# Side-chain changes in a minibinder against a CatB-related O-acetyltransferase

The surface covered by the binder lies near the C-terminus of the target, a CatB-related O-acetyltransferase. It consists of short helices and connecting loops, with aromatic and aliphatic side chains among polar and charged ones. The 68-residue minibinder meets it mainly through its first helix, with further contacts from its strands and an N-terminal loop.

Target sequence: MLYLNQKPEYSKYDIGDYTYSKVGPTIFSWNDETKLKIGKFCSLGEEVVFILGGEHRADWITTYPFNALFSEGAHITGHPSSKGDIVVGNDVWIGYQSCILSGVTIGNGAIIGAKSVVTKDVPPYAIVAGNPAKFVRYRFPQETIDKLENISWWDWDISVIKGAIPFLLSDKIDEFFSSPEKEST

Starting binder sequence: GKTVYIDVSSDEEVELNLRLMAKVARSMGKRLRVRRARVDGAEEVHLYFVPEDAGDDDDGEPVLVLRR

Folding the sequences together gives this model.
């Protein structure tokens, strides 16, 4: 299996190591000015879509792209538009068939429920779901989130991460962050 | 293995990383060794995973550097 940043079709995007998908996401892009960045260790479900722009102007008299289809409008810019880059943090799980719109930042450790349409920023370690996606809950209390953000385990050398797998693949939060005194014999 | 640098903003964050890395070292059959240094006026804490029988001179390369 190849990770996403090892596949030629994704080489122009800034995608962190170990981010994977069985079938890579579809990325709709209208220009090179709007960027997609995805961090490390993300899990992308099948049929995930990133939409970097292509937003017809609901605040203009027409939503029809005359400027792309008719020479009479070819000099007019600003349609379609984009709300800007999509930025996905580290250790993010994006569920099956979810769609991420332009201008969205998804924080580290967030979970996007299957078949969601994400139109707004998602805080670190938040779970969101639905169309449009709404906040469900945080994965952990804020104190734990702060510790996870501080240690940034996804930035460790891979050999260190491998040594930490017994903790990372567990629900043993208290043991992971406990003081040495509590764990000593 | 590649040295990784992490910025920390407090002594509590330093201690958190030290506790955590000691646990990770033990899970790998190693122990954590800590060296403190000043680099360009900033405090750095250098963390090494060393064999349990390592002498004081046997640091190798740090696995993590905490920068204040």
């Amino acid at each position: 299996m190849l990770y996403l940043n090892q596949k030629p079709e994704y080489s122009k995007y800034d995608i962190g190591d170990y981010t994977y998908s069985k079938v890579g996401p579809t990325i709709f892009s209208w220009n090179d000015e709007t960027k997609l960045k995805i961090g490390k260790f993300c899990s992308l479900g099948e049929e995930v879509v990133f939409i970097l722009g292509g937003e017809h102007r609901a605040d203009w008299i027409t939503t029809y792209p005359f400027n792309a289809l008719f020479s009479e409008g070819a000099h007019i810019t600003g349609h379609p538009s984009s709300k800007g880059d999509i930025v996905v943090g580290n250790d993010v799980w994006i569920g099956y068939q979810s769609c991420i719109l332009s201008g969205v930042t998804i924080g580290n450790g967030a979970i996007i429920g299957a078949k969601s349409v994400v139109t707004k920023d998602v805080p670190p370690y938040a779970i969101v779901a639905g169309n449009p996606a709404k906040f469900v809950r945080y994965r952990f209390p804020q104190e734990t989130i702060d510790k996870l953000e501080n240690i940034s385990w996804w930035d460790w050398d891979i050999s260190v991460i491998k040594g930490a797998i017994p903790f990372l693949l567990s629900d043993k939060i208290d043991e992971f962050f406990s003081s040495p005194e509590k764990e000593s014999t | 293995g590649k040295t990784v640098y992490i910025d920390v903003s407090s002594d509590e964050e330093v201690e958190l990383n030290l506790r955590l890395m000691a646990k990770v070292a033990r899970s790998m059959g190693k122990r954590l060794r800590v060296r403190r240094a000043r680099v360009d006026g900033a405090e750095e804490v250098h963390l090494y995973f060393v064999p349990e029988d390592a002498g004081d001179d046997d640091d190798g390369e740090p696995v993590l550097v905490l920068r204040r």

All structures and binding outcomes here are computed, and none is measured. Each step changes the baseline, meaning the best design so far, and is compared with it. Changed residues always belong to the binder, and residues numbered above 68 belong to the target.

## Step 1: Leu16Glu

Q: Leu16, in the binder's helix, rests against the target's Lys147, Ile151 and Phe177. Is predicted binding up, down or flat after Leu16Glu?

A: Down, so the starting design stays. The variant cannot be placed reliably on the target. Glutamate could in principle pair with Lys147, but putting a charge against Ile151 and Phe177 probably costs more than that pairing returns.

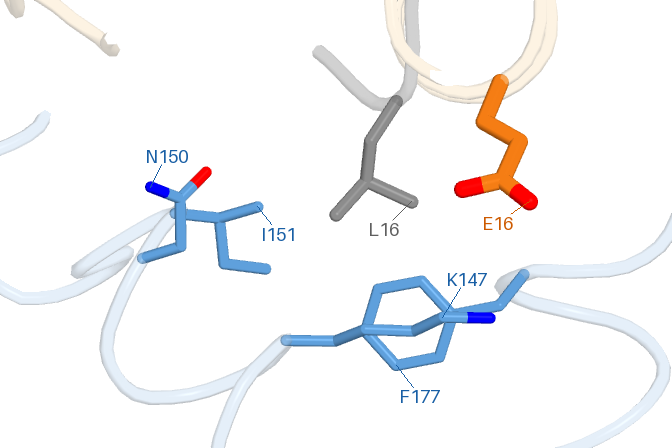
Leu16Glu, with the old side chain in gray, the new one in orange, and target residues Lys147, Asn150, Ile151 and Phe177 in blue. Here and below, any dashes link polar atoms that lie close in one sampled model; the text goes by what most predictions agree on, which may be fewer bonds.

## Step 2: Asn17Thr/Arg19Tyr

Q: On the same helix, Asn17 hydrogen-bonds to the target's Asn150, and Arg19 lies against Ser179 and Pro180. Is Asn17Thr/Arg19Tyr predicted to bind worse than the baseline?

A: Yes, it is worse, and no dependable bound arrangement emerges. Threonine may be too short to reach Asn150, or tyrosine may fit poorly beside Pro180. The two effects cannot be separated.

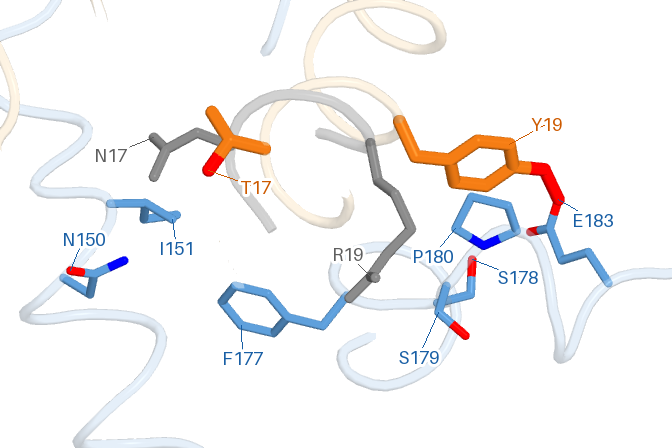
Asn17Thr/Arg19Tyr with target residues including Asn150, Ser179 and Pro180.

## Step 3: Arg19Thr/Met21Trp

Q: Arg19 touches the target's Ser179 and Pro180, while Met21, farther along the helix, touches Trp156 and Val160. Would dropping Arg19Thr/Met21Trp mean missing a better predicted binder?

A: No, predicted binding declines. The variant's position on the target is uncertain. A rigid indole may not fit where flexible methionine does, although threonine could also contribute.

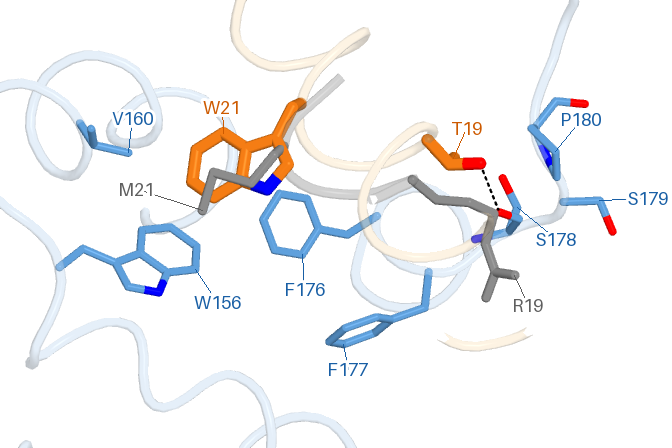
Arg19Thr/Met21Trp with target residues including Trp156, Val160, Ser179 and Pro180.

## Step 4: Glu13Ile/Lys23Arg

Q: In the helix, Glu13 touches and hydrogen-bonds to the target's Asn150. Lys23 lies against Phe167, hydrogen-bonds to Ser178 and the Glu175 backbone, and forms a salt bridge with Glu183. Does Glu13Ile/Lys23Arg do anything to predicted binding?

A: Not really, and the baseline stays. Arginine keeps the salt bridge and most of lysine's other contacts. Isoleucine still touches Asn150, but the hydrogen bonds to it from positions 13 and 17 disappear. Either those bonds matter little or the changes offset each other.

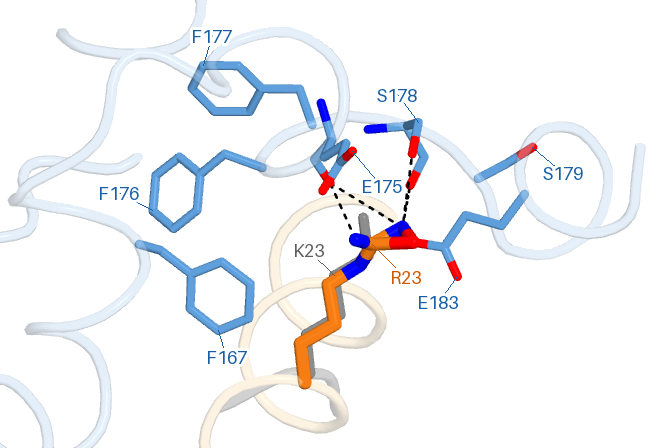
Lys23Arg with target residues including Phe167, Glu175, Ser178 and Glu183.

## Step 5: Val24Ile/Gly41Asp

Q: Helix residue Val24 sits against the target's Gly163 and Ala164, while loop residue Gly41 has no lasting target contact. Is Val24Ile/Gly41Asp an upgrade in predicted binding?

A: No, it is a sideways move and is not kept. Isoleucine also reaches Trp156 and Val160, Asp41 makes no stable contact, and the binder's Lys23 loses its salt bridge to Glu183. The added packing may be balanced by that loss.

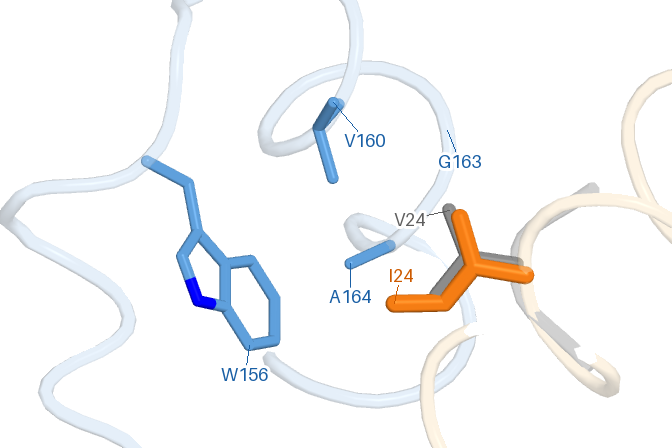
Val24Ile with the target's Trp156, Val160, Gly163 and Ala164.

## Step 6: Lys2Asp/Lys23Arg

Q: Loop residue Lys2 makes a backbone hydrogen bond to the target's Asp157, and Lys23 engages Phe167, Glu175, Ser178 and Glu183. Is it correct to say that Lys2Asp/Lys23Arg outperforms the baseline in predicted binding?

A: No, it underperforms, and the modelled complex is unreliable. Since Arg23 appears tolerated in step 4, suspicion falls on Asp2, whose negative charge may be repelled by the target's Asp155 and Asp157. That change is not tested alone.

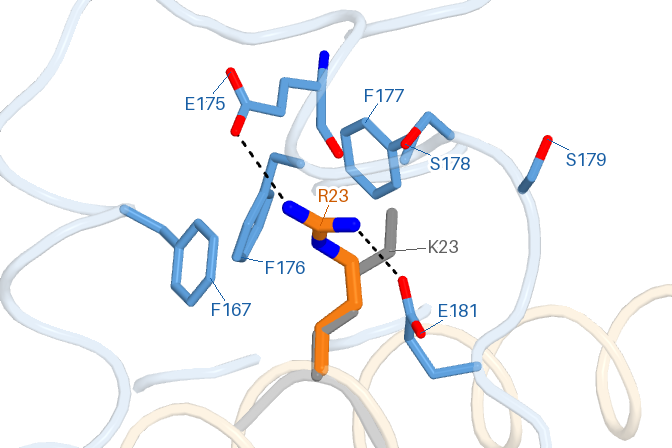
Lys23Arg with target residues including Phe167, Glu175, Ser178 and Glu181.

## Step 7: Asn17Tyr/Leu20Glu

Q: Asn17 bonds to the target's Asn150, and Leu20, mid-helix, nestles against Ile151, Trp156 and Phe176. Does Asn17Tyr/Leu20Glu send predicted binding up or down, or leave it flat?

A: Down, with no trustworthy placement of the binder. Burying a carboxylate among hydrophobic side chains is a likely cause, because it gives up water without gaining a partner. The bulky tyrosine may add to the loss.

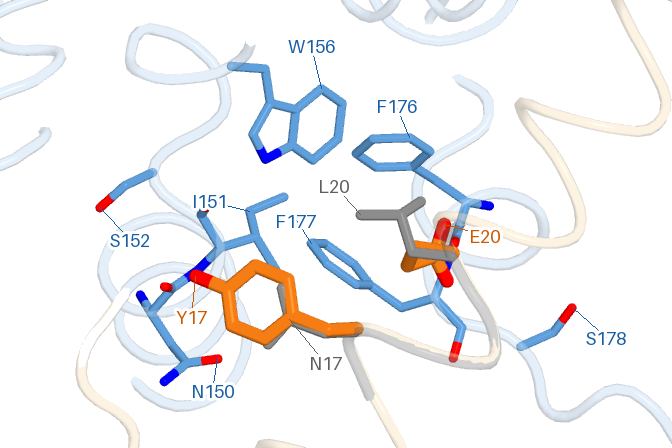
Asn17Tyr/Leu20Glu overlaid on the baseline's pose, with target residues including Asn150, Ile151, Trp156 and Phe176.

## Step 8: Leu20Val

Q: Leu20Val shortens the side chain facing the target's Ile151, Trp156 and Phe176. Is this variant predicted to bind worse than the baseline?

A: No, it is far better and becomes the baseline. Valine keeps those partners and adds Phe177. Elsewhere on the binder, Leu16 now touches Asn150, Arg19 hydrogen-bonds to the Phe177 backbone, and Lys23 rests against Glu175. A smaller hydrophobic side chain probably lets the whole helix settle more snugly.

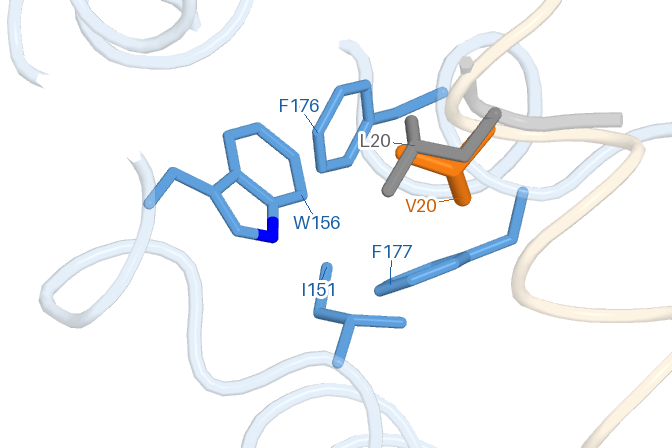
Leu20Val with the target's Ile151, Trp156, Phe176 and Phe177.

## Step 9: Glu13Asp/Arg26Val

Q: Glu13 contacts the target's Asn150, whereas Arg26, later in the helix, has no consistent target partner. Would leaving out Glu13Asp/Arg26Val mean missing a better predicted binder?

A: No, it is predicted to bind about the same, so the baseline stands. Aspartate preserves both the packing and the hydrogen bond with Asn150, and Val26 gains no partner. The nearly unchanged interface plausibly explains the result.

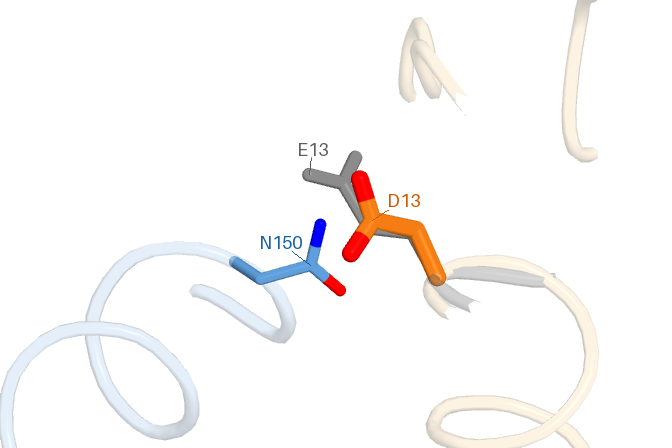
Glu13Asp with the target's Asn150.

## Step 10: Val4Ile/Met21Val

Q: Val4, on the binder's first strand, meets the target's Asp155 and Trp156, and Met21 covers Trp156 and Val160. Does Val4Ile/Met21Val affect predicted binding at all?

A: Yes, it weakens it. Ile4 keeps the same partners and the binder's Asn17 gains contact with Ile151, but Val21 loses Val160 and only grazes Trp156. The shorter reach at position 21 is the likelier cause, though the pairing leaves this open.

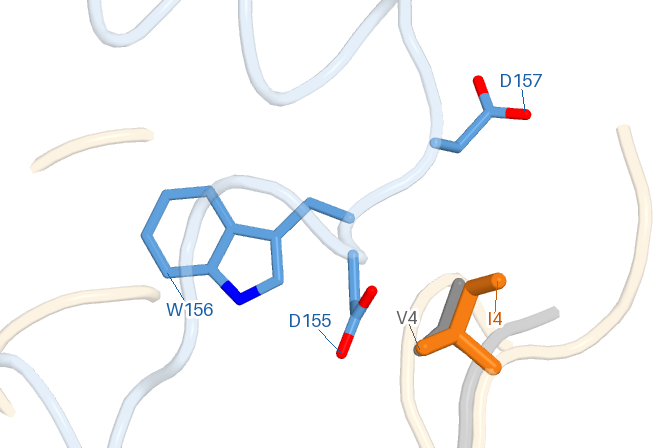
Val4Ile with the target's Asp155, Trp156 and Asp157.

## Step 11: Leu16Gln/Val20Tyr

Q: Leu16 and Val20 share the target's Ile151 and Phe177. Leu16 also touches Lys147 and Asn150, and Val20 touches Trp156 and Phe176. Is Leu16Gln/Val20Tyr a predicted upgrade?

A: No, it is a large downgrade, with no credible bound structure. Tyrosine probably overfills a site that prefers valine to leucine, while glutamine makes a hydrophobic contact polar. Either or both could be responsible.

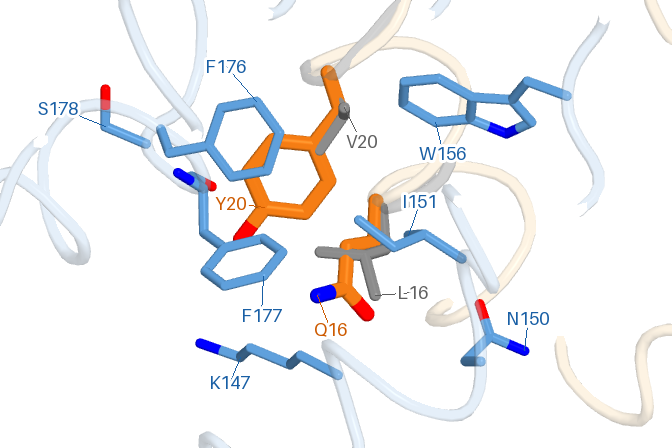
Leu16Gln/Val20Tyr overlaid on the baseline's pose, with target residues including Lys147, Ile151, Trp156 and Phe177.

## Step 12: Met21Trp

Q: Met21 spans the target's Trp156 and Val160. Is it correct to say that Met21Trp alone outperforms the baseline in predicted binding?

A: No, it underperforms by a wide margin. Tryptophan touches the same partners, but the binder's Val63 loses Val160, and Val4 shifts from Asp155 to Asp157. The large ring seems to disturb how the strands sit on the target.

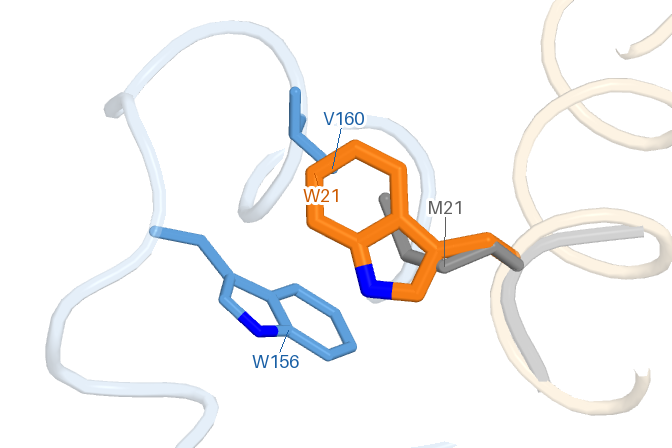
Met21Trp with the target's Trp156 and Val160.

## Step 13: Leu18Arg/Arg19Asn

Q: Helix residue Leu18 has no persistent target contact. Arg19 bonds to the target's Phe177 backbone, touches Ser178 and Ser179, and lies near the similarly charged Lys147. Is predicted binding up, down or flat after Leu18Arg/Arg19Asn?

A: Up, and both changes carry forward. Asn19 keeps the bond and packing and adds Pro180, while Arg18 makes no stable contact. The binder's Val24 gains Val160, and Lys23 stops resting against Glu175.

Relief of repulsion from Lys147 may help, but neither change is isolated. Tyrosine and threonine also remove this charge in the poorer pairs of steps 2 and 3, so asparagine's fit or the accompanying changes probably matter too.

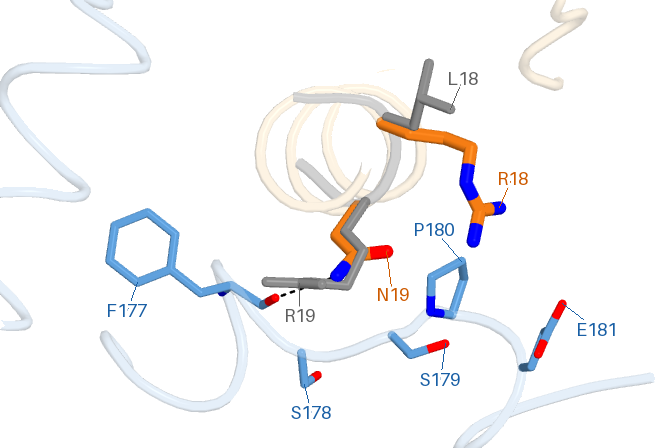
Leu18Arg/Arg19Asn with target residues including Phe177, Ser178, Ser179 and Pro180.

## Step 14: Val20Asp

Q: Val20 sits among the target's Ile151, Trp156, Phe176 and Phe177. Is Val20Asp predicted to bind worse than the baseline?

A: Yes, far worse, and the binder has no well-defined placement. Aspartate is close to valine in size, which points to buried charge as the problem.

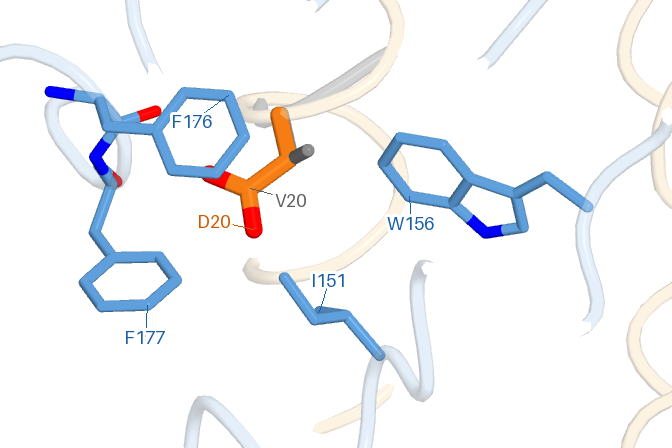
Val20Asp overlaid on the baseline's pose, with the target's Ile151, Trp156, Phe176 and Phe177.

## Step 15: Ile6Leu/Glu13Gln

Q: Ile6, on the first strand, only brushes the target's Asn150, Ile151 and Trp156, while Glu13 touches and bonds to Asn150. Would dropping Ile6Leu/Glu13Gln mean missing a better predicted binder?

A: Yes, it is predicted to bind better and becomes the baseline. Gln13 keeps glutamate's interactions, and Leu6 just skims Asn150. The contacts do not explain the gain or show which change supplies it.

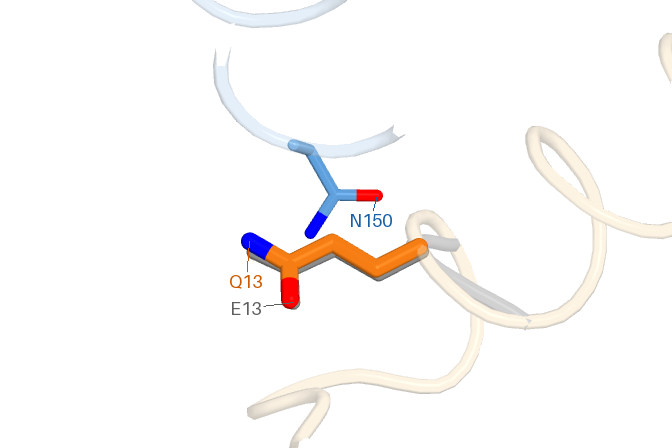
Glu13Gln with the target's Asn150.

## Step 16: Val20Lys

Q: Val20Lys replaces the valine facing the target's Ile151, Trp156, Phe176 and Phe177. Does it do anything to predicted binding?

A: Yes, it weakens it greatly, leaving no convincing model of the complex. Lysine is both long and charged, and this hydrophobic site appears to reject charge of either sign.

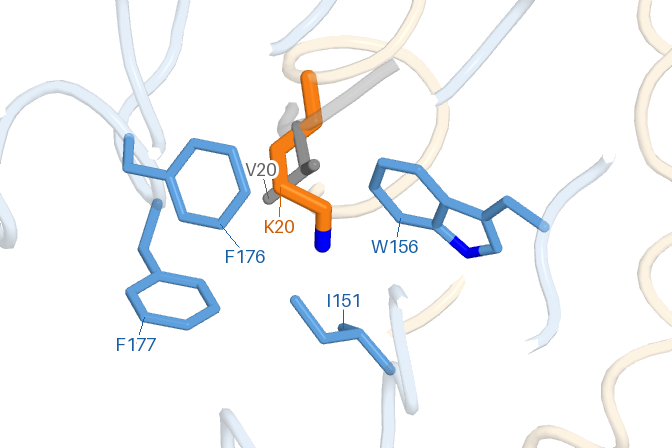
Val20Lys with the target's Ile151, Trp156, Phe176 and Phe177.

## The resulting design

The best design in the series is that of step 15. It carries Ile6Leu/Glu13Gln/Leu18Arg/Arg19Asn/Leu20Val, has a confidently modelled interface, and is predicted to bind far better than the start.

Final binder sequence: GKTVYLDVSSDEQVELNRNVMAKVARSMGKRLRVRRARVDGAEEVHLYFVPEDAGDDDDGEPVLVLRR

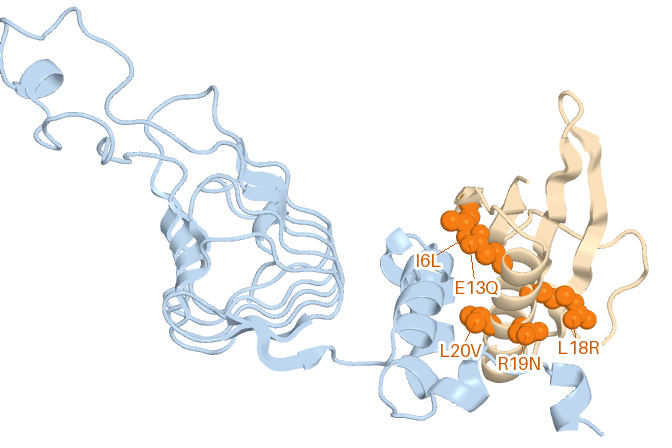
The whole final complex, with the target in pale blue, the binder in pale orange, and side chains that differ from the start as orange spheres.

## What this target wants from a binder

The predictions favor a helix with a closely fitted hydrophobic face. Binder position 20 does best with a small nonpolar side chain, valine, against the target's Ile151, Trp156, Phe176 and Phe177. Beside it, position 16 favors leucine over glutamate, and position 21 favors methionine, which seems long enough to span Trp156 and Val160 without crowding the binder's strands.

Around this core, the favored design uses polar side chains. Gln13 and Asn17 bond to the target's Asn150, Asn19 bonds to the Phe177 backbone, and Lys23 pairs with Glu183. Position 13 appears permissive, and arginine at 23 and isoleucine at 24 seem tolerable, though all of that evidence comes from paired changes.

The predictions argue most clearly against charge at position 20, glutamate at 16 and tryptophan at 21. More tentatively, they disfavor an aromatic ring at 20, a short side chain at 21, and an acidic residue at 2 near the target's Asp157.